Nanobody swaps against a trimeric LpxA-like protein

The target is a trimeric LpxA-like family protein from Vibrionaceae.

Target sequence: MKSLAIVGAGGHGGVVADIASQSGFKLIDFYDDSKSIGTMVGTWIVKGCVKDLLQQQDNYAGIFVAIGHNEMRSILNEKIDPEKQITLIHPQAVVSTFANIGSGTVVMPGAIINAFAKIENGVIINSAAVIEHDCQVGNYAHVSPGAILAGNVTVGEYSWLGANCSIRQEISVGANAVVGMGAVVVENVKQATTVVGIPAKELSE

Starting nanobody, numbered sequentially along the chain: QLQLVESGGGLVQAGGSMRLSCAASRNILFYIVGWHRQAPGKQRELVAKIRFRTTVYADSVKGRFTISRDNTKNTVYLQMNSLKVEDTAVYYCAAFDLETSELYWGQGTQVTVSS

The two are predicted to dock like this:
């Protein structure tokens, strides 16, 4: 019987549990610092706070940090036994056998990850996102629903690619960058900057 | 809809210190939050911004100003030390929503540095 602990009992946590239940996990427990023991997430239950889980990781075959905030997800994953950090892929995601995906990553329904793409650790590849061939997506990045990365795109760690954005082939998006919802990126994005619009430009103000 | 309310402005002598506060109406965890300022006759300019642990400062304030936040109070602070007459401006709090790409502004607070 495969058992999973999920850190984070919010909306993202519920989605992750739904995916995990379709991936052979029969027992799913939630851990959350802001919810009482016994709080329900769908048919699943909060068993304790995060500190409780950290003291009993051996009870689970896997542990997944379902926190949407990139940096908080990273901090929590640093405390998880690396052997317990799993990756969850929805059955309706299309992932090339030539792609490489790290640990602690989730791939949502309808996402496409093409040949020779490298997805690192703790990444969120959200619903219907498209990662074309030879892309690289750094640790703890978030590729929001419907975002499209054309071929050979590199995305730095902790970056946030907004829903329905498009990134032209061979573009580099720096670490801690933000691409706004619906933006069309045709130039490299510097680290720690925010770009918006069509074509995407650094947010003026 | 996020509302931002600045406070802490006023009159201060050059060389003095002041702390601005920006209270948000809800959780700001998924926002890039910062301070901008607009001096009379000038365009609004970034002073400092913070996203989680990453901070960015305008060159003119590096070493003198410090941005910080308290997520439990949904509040962002700007500590301003060694104030100069050139720092006189209306200071605006701004927040950019990572999820929706919406940009919110406060109404501003006046800071006047007298010589």

Every structure and outcome here is a computed prediction, not a laboratory measurement.

Problem 1. In the nanobody, Leu29 rests on target His69 and Met72, Thr54 grazes target Asn176, and Phe96 covers target Thr194, Val196 and Leu203. What do p.Leu29Ile, p.Thr54Ala and p.Phe96Tyr do?

Solution. The trial is computed to be strongly unfavorable, and no reliable pose emerges to explain why. The parent, meaning the best design so far, stays until a trial beats it.

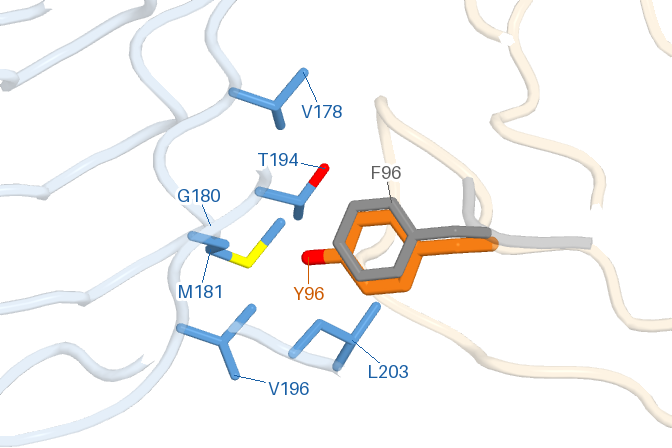
The p.Phe96Tyr swap near target Thr194, Val196 and Leu203, with the old side chain gray, the new orange and the target blue. These views use one predicted model apiece and draw its polar contacts as dashes; the description keeps to bonds found in a majority of the models.

Problem 2. Binder Ile32 and Leu98 touch target Val178, and Leu98 also packs against target Trp160, hydrogen-bonding to it through its backbone. How do p.Ile32Arg and p.Leu98Phe fare?

Solution. The pair is computed to be highly unfavorable, leaving the nanobody's placement uncertain. Charge and bulk may suit this nonpolar patch poorly.

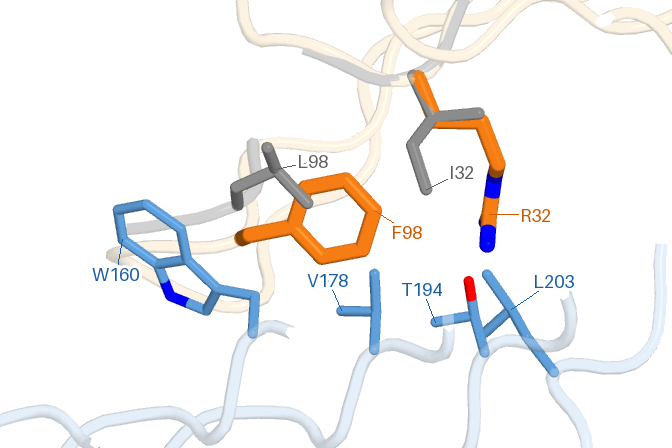
Swaps p.Ile32Arg and p.Leu98Phe, overlaid on the parent's pose, near target Trp160 and Val178.

Problem 3. Binder Phe30 lies against target Gly68, His69 and Trp160, while Ser101 meets target Gly180 and hydrogen-bonds to the Met181 backbone. What follows from p.Phe30Thr and p.Ser101Tyr?

Solution. The result is computed to be strongly unfavorable, with no dependable pose. Threonine may be too small to replace the ring, or tyrosine too large for serine's place.

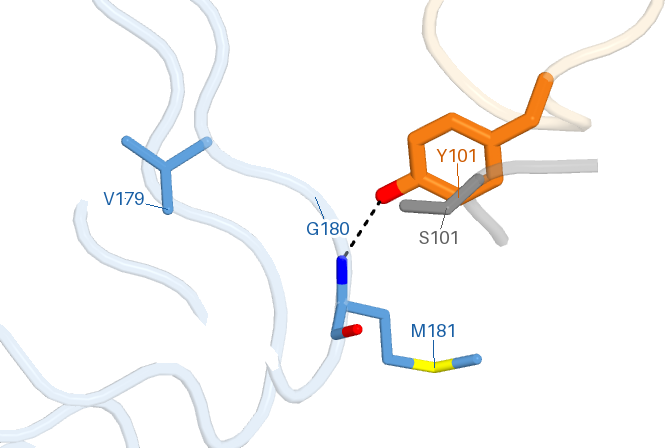
The p.Ser101Tyr swap beside target Gly180 and Met181.

Problem 4. Starting from those same contacts, what if p.Phe30Thr comes with p.Ser101Arg?

Solution. This too is computed to be very unfavorable. The pose changes, Thr30 finds no stable partner, and Arg101 only brushes target Leu203 and Ser204. Losing the original anchors probably lets the nanobody shift.

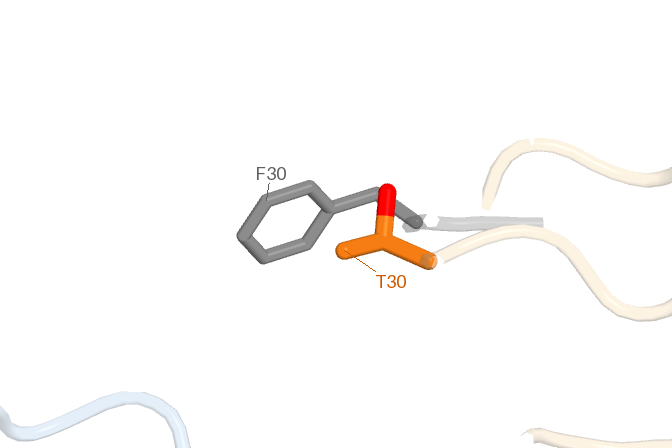
The p.Phe30Thr swap, with the parent overlaid on the new pose and no target residue close enough to draw.

Problem 5. Binder Leu29 hydrogen-bonds through its backbone to target His69, while Arg51 bonds to the backbones of target Tyr158 and Asn176 and touches Val178. What about p.Leu29Gln with p.Arg51Thr?

Solution. They are computed to be markedly unfavorable. Gln29 merely packs against target His69, Thr51 skims target Glu71 and Val178, and binder Phe52 trades target Ile75 for Asn70 and Trp160. Lost hydrogen bonds may contribute.

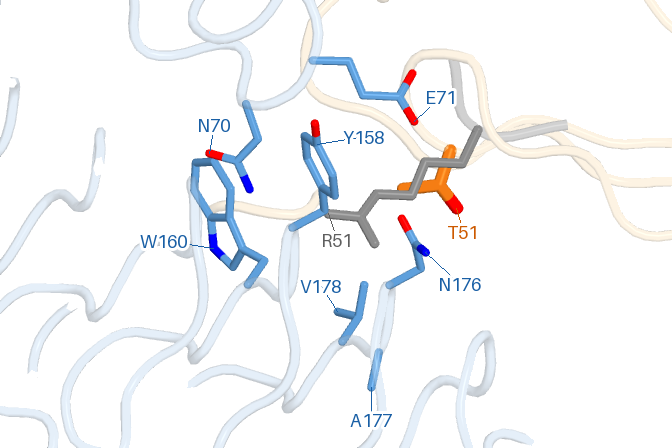
The p.Arg51Thr swap near target Tyr158, Asn176 and Val178.

Problem 6. In CDR3, Phe96 sits on target Thr194, Val196 and Leu203, and Leu98 on target Trp160 and Val178. What comes of p.Phe96Trp and p.Leu98Tyr?

Solution. The larger rings are computed to be strongly unfavorable. Trp96 additionally reaches target Val178 and Gly180, but Tyr98 lacks the backbone bond to target Trp160. The bulk may displace the loop.

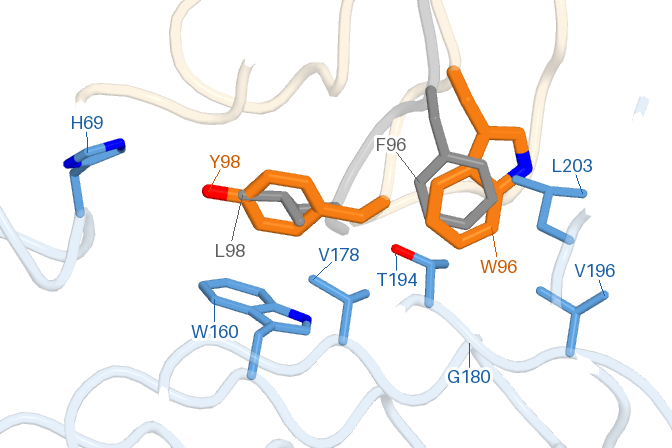
Swaps p.Phe96Trp and p.Leu98Tyr against target Trp160, Val178 and Val196.

Problem 7. Binder Leu29 contacts target His69 and Met72, and Ser101 contacts target Gly180 and Met181. How do p.Leu29Tyr and p.Ser101Gln compare with the parent?

Solution. By a wide margin, they are computed to be unfavorable. No trustworthy pose results, so crowding is only a guess.

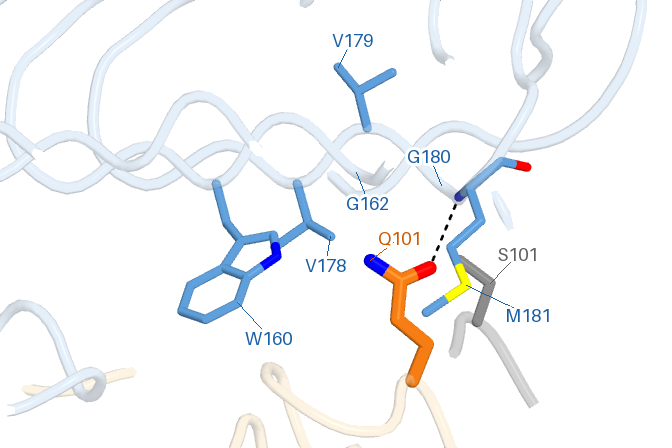
The p.Ser101Gln swap near target Trp160, Gly180 and Met181.

Problem 8. Binder Phe30 and Leu98 both touch target Trp160, and Arg51 bonds to target Tyr158 and Asn176. What happens with p.Phe30Tyr, p.Arg51Leu and p.Leu98Ile?

Solution. The trio is computed to be favorable and becomes the parent. Tyr30 keeps the ring's packing and adds a hydrogen bond to the target His69 backbone, while Ile98 preserves leucine's contacts. Leu51 only grazes target Val178, and binder Leu29 loses its backbone bond. Tyrosine's hydroxyl may offset those losses, though no swap is tested alone.

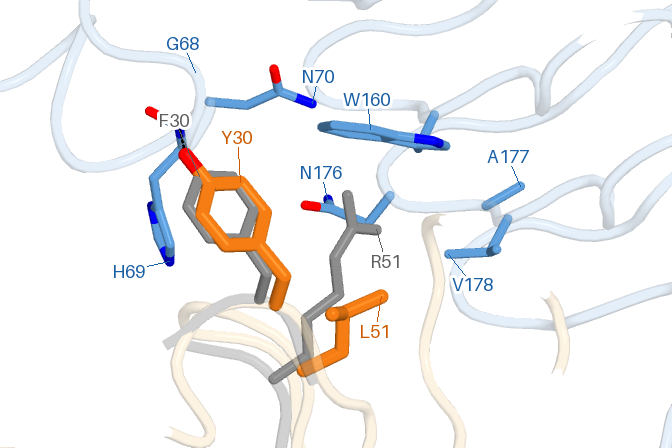
Swaps p.Phe30Tyr and p.Arg51Leu near target His69, Trp160 and Val178.

Problem 9. Binder Leu29 touches target His69 and Met72, Arg53 meets target Glu71 and Ile75, and Ile98 lies on target Trp160 and Val178. What do p.Leu29Asn, p.Arg53His and p.Ile98Ser do?

Solution. They are computed to be highly unfavorable, and the pose is unresolved. Reduced nonpolar packing is a plausible cause.

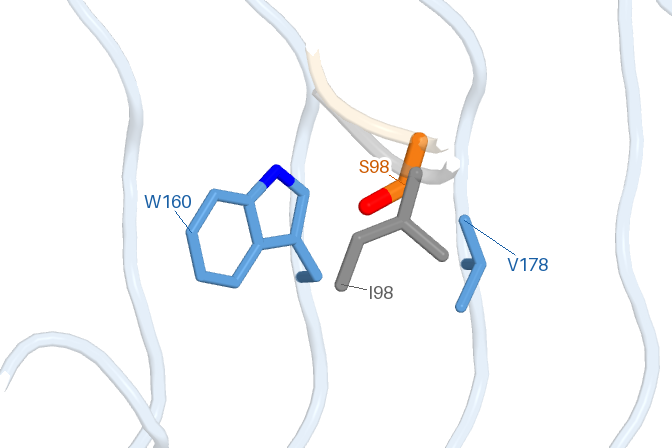
The p.Ile98Ser swap, overlaid on the parent's pose, beside target Trp160 and Val178.

Problem 10. Binder Tyr30 and Phe52 both lean on target His69, with Phe52 also touching target Glu71. How do p.Tyr30Thr and p.Phe52His fare?

Solution. This combination is computed to be very unfavorable and cannot be placed reliably. Losing a ring and making the other more polar may undo the packing around target His69.

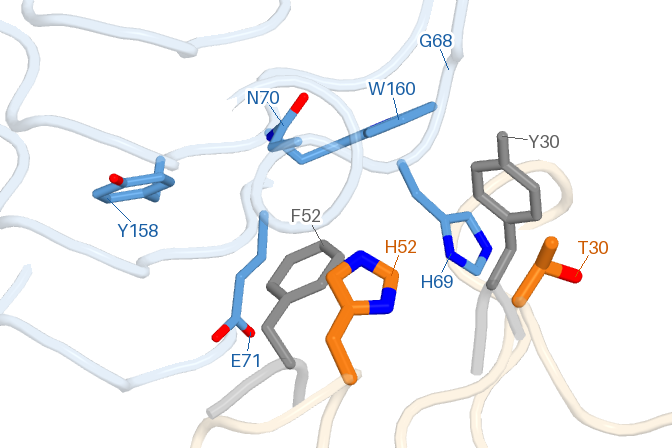
Swaps p.Phe52His and p.Tyr30Thr around target His69, Glu71 and Trp160.

Problem 11. Binder Leu29 rests on target His69 and Met72, while Lys49 lightly contacts target Ala192 and Thr194. What follows from p.Leu29Phe and p.Lys49Gly?

Solution. The change is computed to be strongly unfavorable. Without a credible pose, contacts offer no explanation.

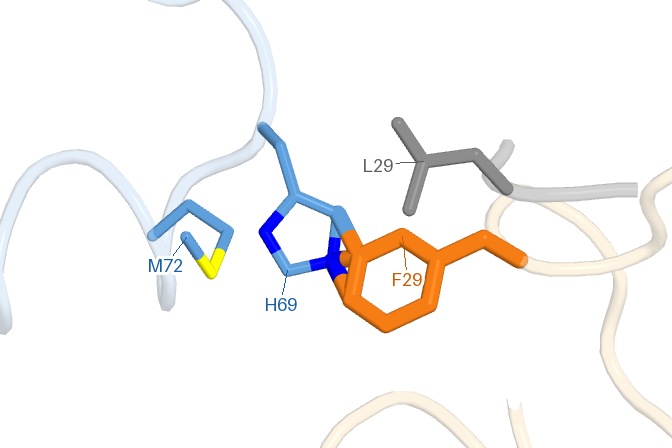
The p.Leu29Phe swap beside target His69 and Met72.

Problem 12. Binder Leu51 grazes target Val178, and Thr54 now packs against target Asn176. What about p.Leu51Arg with p.Thr54Val?

Solution. Together they are computed to be favorable, and both carry forward. Arg51 regains its bonds to the target Tyr158 and Asn176 backbones and its packing on Val178, while Val54 stays against target Asn176. Arginine's long, hydrogen-donating side chain likely helps, though valine's share is unknown.

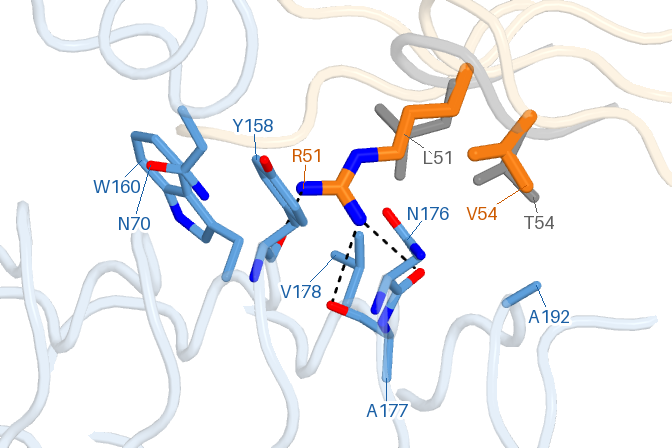
Swaps p.Leu51Arg and p.Thr54Val near target Tyr158, Asn176 and Val178.

Problem 13. Binder Ile32 touches target Val178 and Thr194, Phe96 covers target Thr194, Val196 and Leu203, and Thr100 brushes target Met181. What comes of p.Ile32Gln, p.Phe96Leu and p.Thr100Val?

Solution. The set is computed to be sharply unfavorable, with no settled pose. Added polarity and a missing ring may match this largely nonpolar surface poorly.

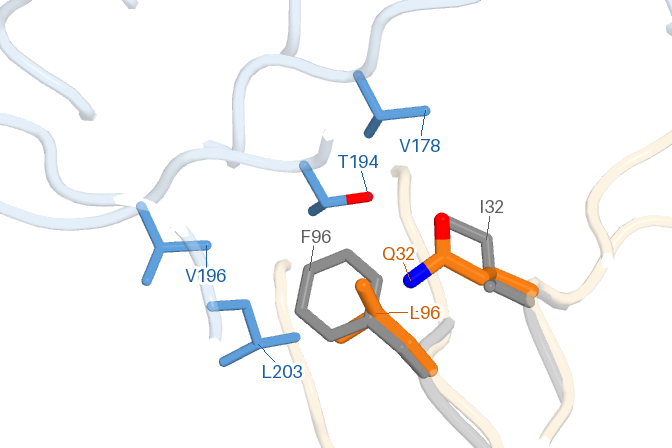
Swaps p.Phe96Leu and p.Ile32Gln, overlaid on the parent's pose, near target Val178, Thr194 and Leu203.

Problem 14. Binder Leu29 touches target Met72 and again bonds to His69, while Val54 meets target Asn176. How do p.Leu29Lys and p.Val54Gln fare?

Solution. They are computed to be strongly unfavorable. Gln54 gains a hydrogen bond to target Asn176, but Lys29 has no lasting contact, and binder Tyr30 loses its bond and its packing on target Gly68 and Trp160. A disturbed CDR1 seems to outweigh the gain.

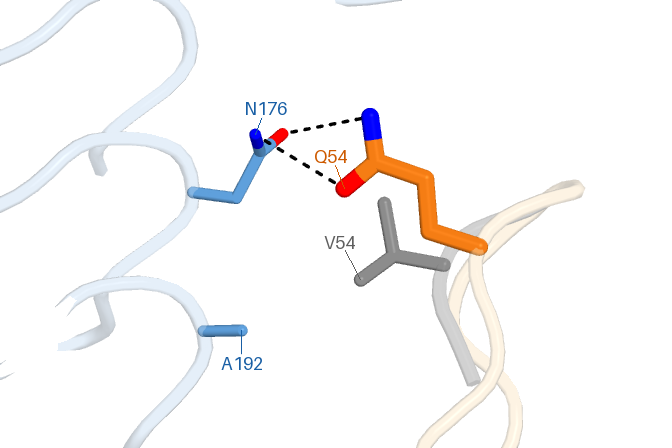
The p.Val54Gln swap beside target Asn176 and Ala192.

Problem 15. Binder Tyr30 engages target Gly68, His69 and Trp160, and Ile32 touches target Val178 and Thr194. What do p.Tyr30Asn and p.Ile32Leu do?

Solution. The outcome is computed to be very unfavorable. Asn30 scarcely reaches target His69, and Leu32 only skims target Thr194. The missing ring is a likely cause, consistent with the threonine trials at position 30.

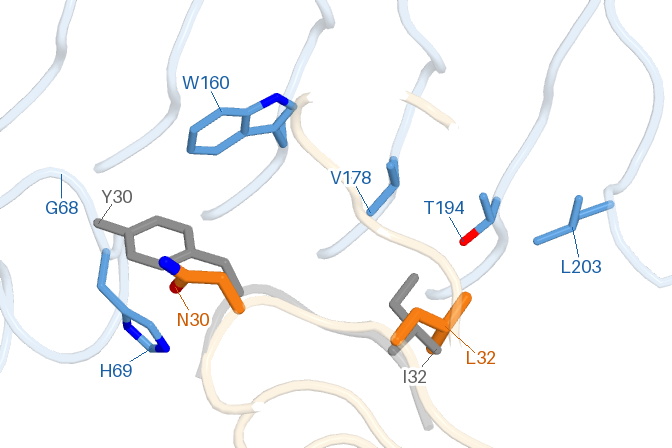
Swaps p.Tyr30Asn and p.Ile32Leu near target His69, Trp160 and Thr194.

Problem 16. Binder Ile32 lies against target Val178 and Thr194, and Glu99 against target Trp160. What happens with p.Ile32Val and p.Glu99Arg?

Solution. This pair is computed to be favorable and enters the parent. Val32 touches the same partners more lightly, and Arg99 still packs against target Trp160. Those contacts do not explain the gain, although a positive charge may suit the aromatic ring better.

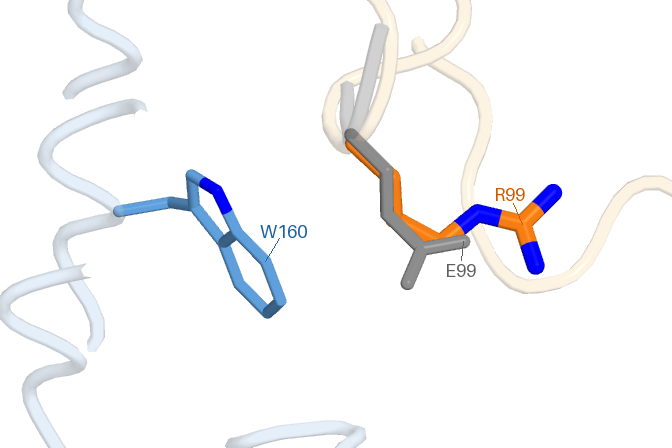
The p.Glu99Arg swap beside target Trp160.

Problem 17. Binder Leu29 packs against and bonds to target His69, while Arg51 now has a salt bridge to target Glu71 alongside its backbone bonds. What follows from p.Leu29Asn and p.Arg51Leu?

Solution. The trial is computed to be unfavorable, though less severely than earlier losses. Asn29 keeps only the backbone bond, and Leu51 just grazes target Val178. Binder Arg53 forms a salt bridge with target Glu71, perhaps softening the loss.

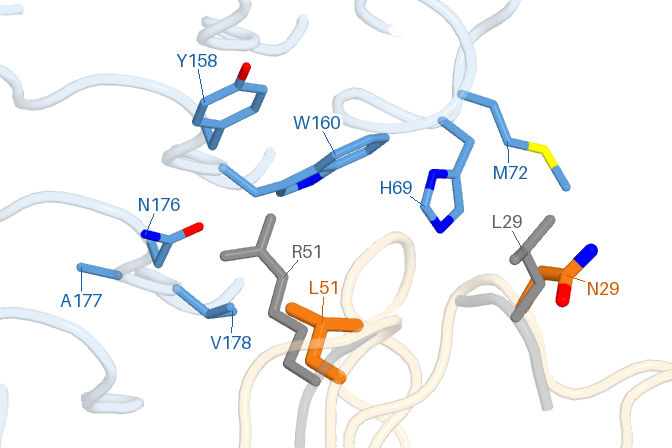
Swaps p.Arg51Leu and p.Leu29Asn near target His69, Tyr158 and Asn176.

The best design comes from trial 16 and carries p.Phe30Tyr, p.Ile32Val, p.Thr54Val, p.Leu98Ile and p.Glu99Arg. It is computed to be far more favorable than the start, with a confidently predicted interface.

Final sequence: QLQLVESGGGLVQAGGSMRLSCAASRNILYYVVGWHRQAPGKQRELVAKIRFRVTVYADSVKGRFTISRDNTKNTVYLQMNSLKVEDTAVYYCAAFDIRTSELYWGQGTQVTVSS

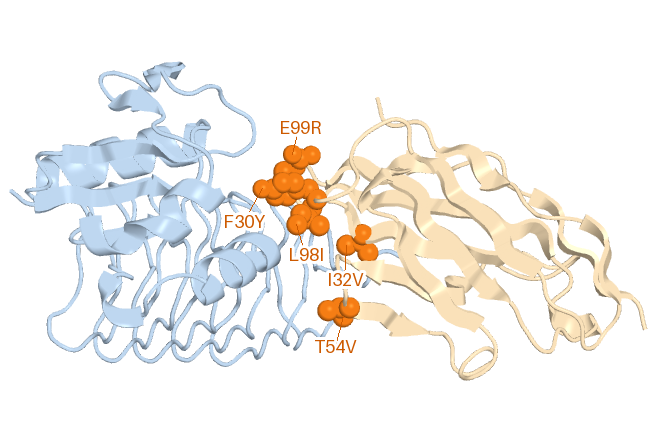
The final complex, with the target pale blue, the nanobody pale orange and side chains that differ from the start as orange spheres.

The predictions favor an aromatic residue at binder position 30, with tyrosine both packing against and bonding to target His69, supported by binder Leu29 and Phe52. They favor Arg51 for reaching target Glu71 and the Tyr158 and Asn176 backbones, although leucine appears there in one favorable trial. In CDR3, they favor Phe96 on target Thr194, Val196 and Leu203, aliphatic Ile98 and long Arg99 on target Trp160, and small Ser101 beside target Met181. Compact valines fit binder positions 32 and 54.

They disfavor replacing binder Leu29, removing the ring at 30, putting long polar residues at 32, and enlarging 96, 98 or 101. Because every trial combines swaps, each single-position preference remains an inference.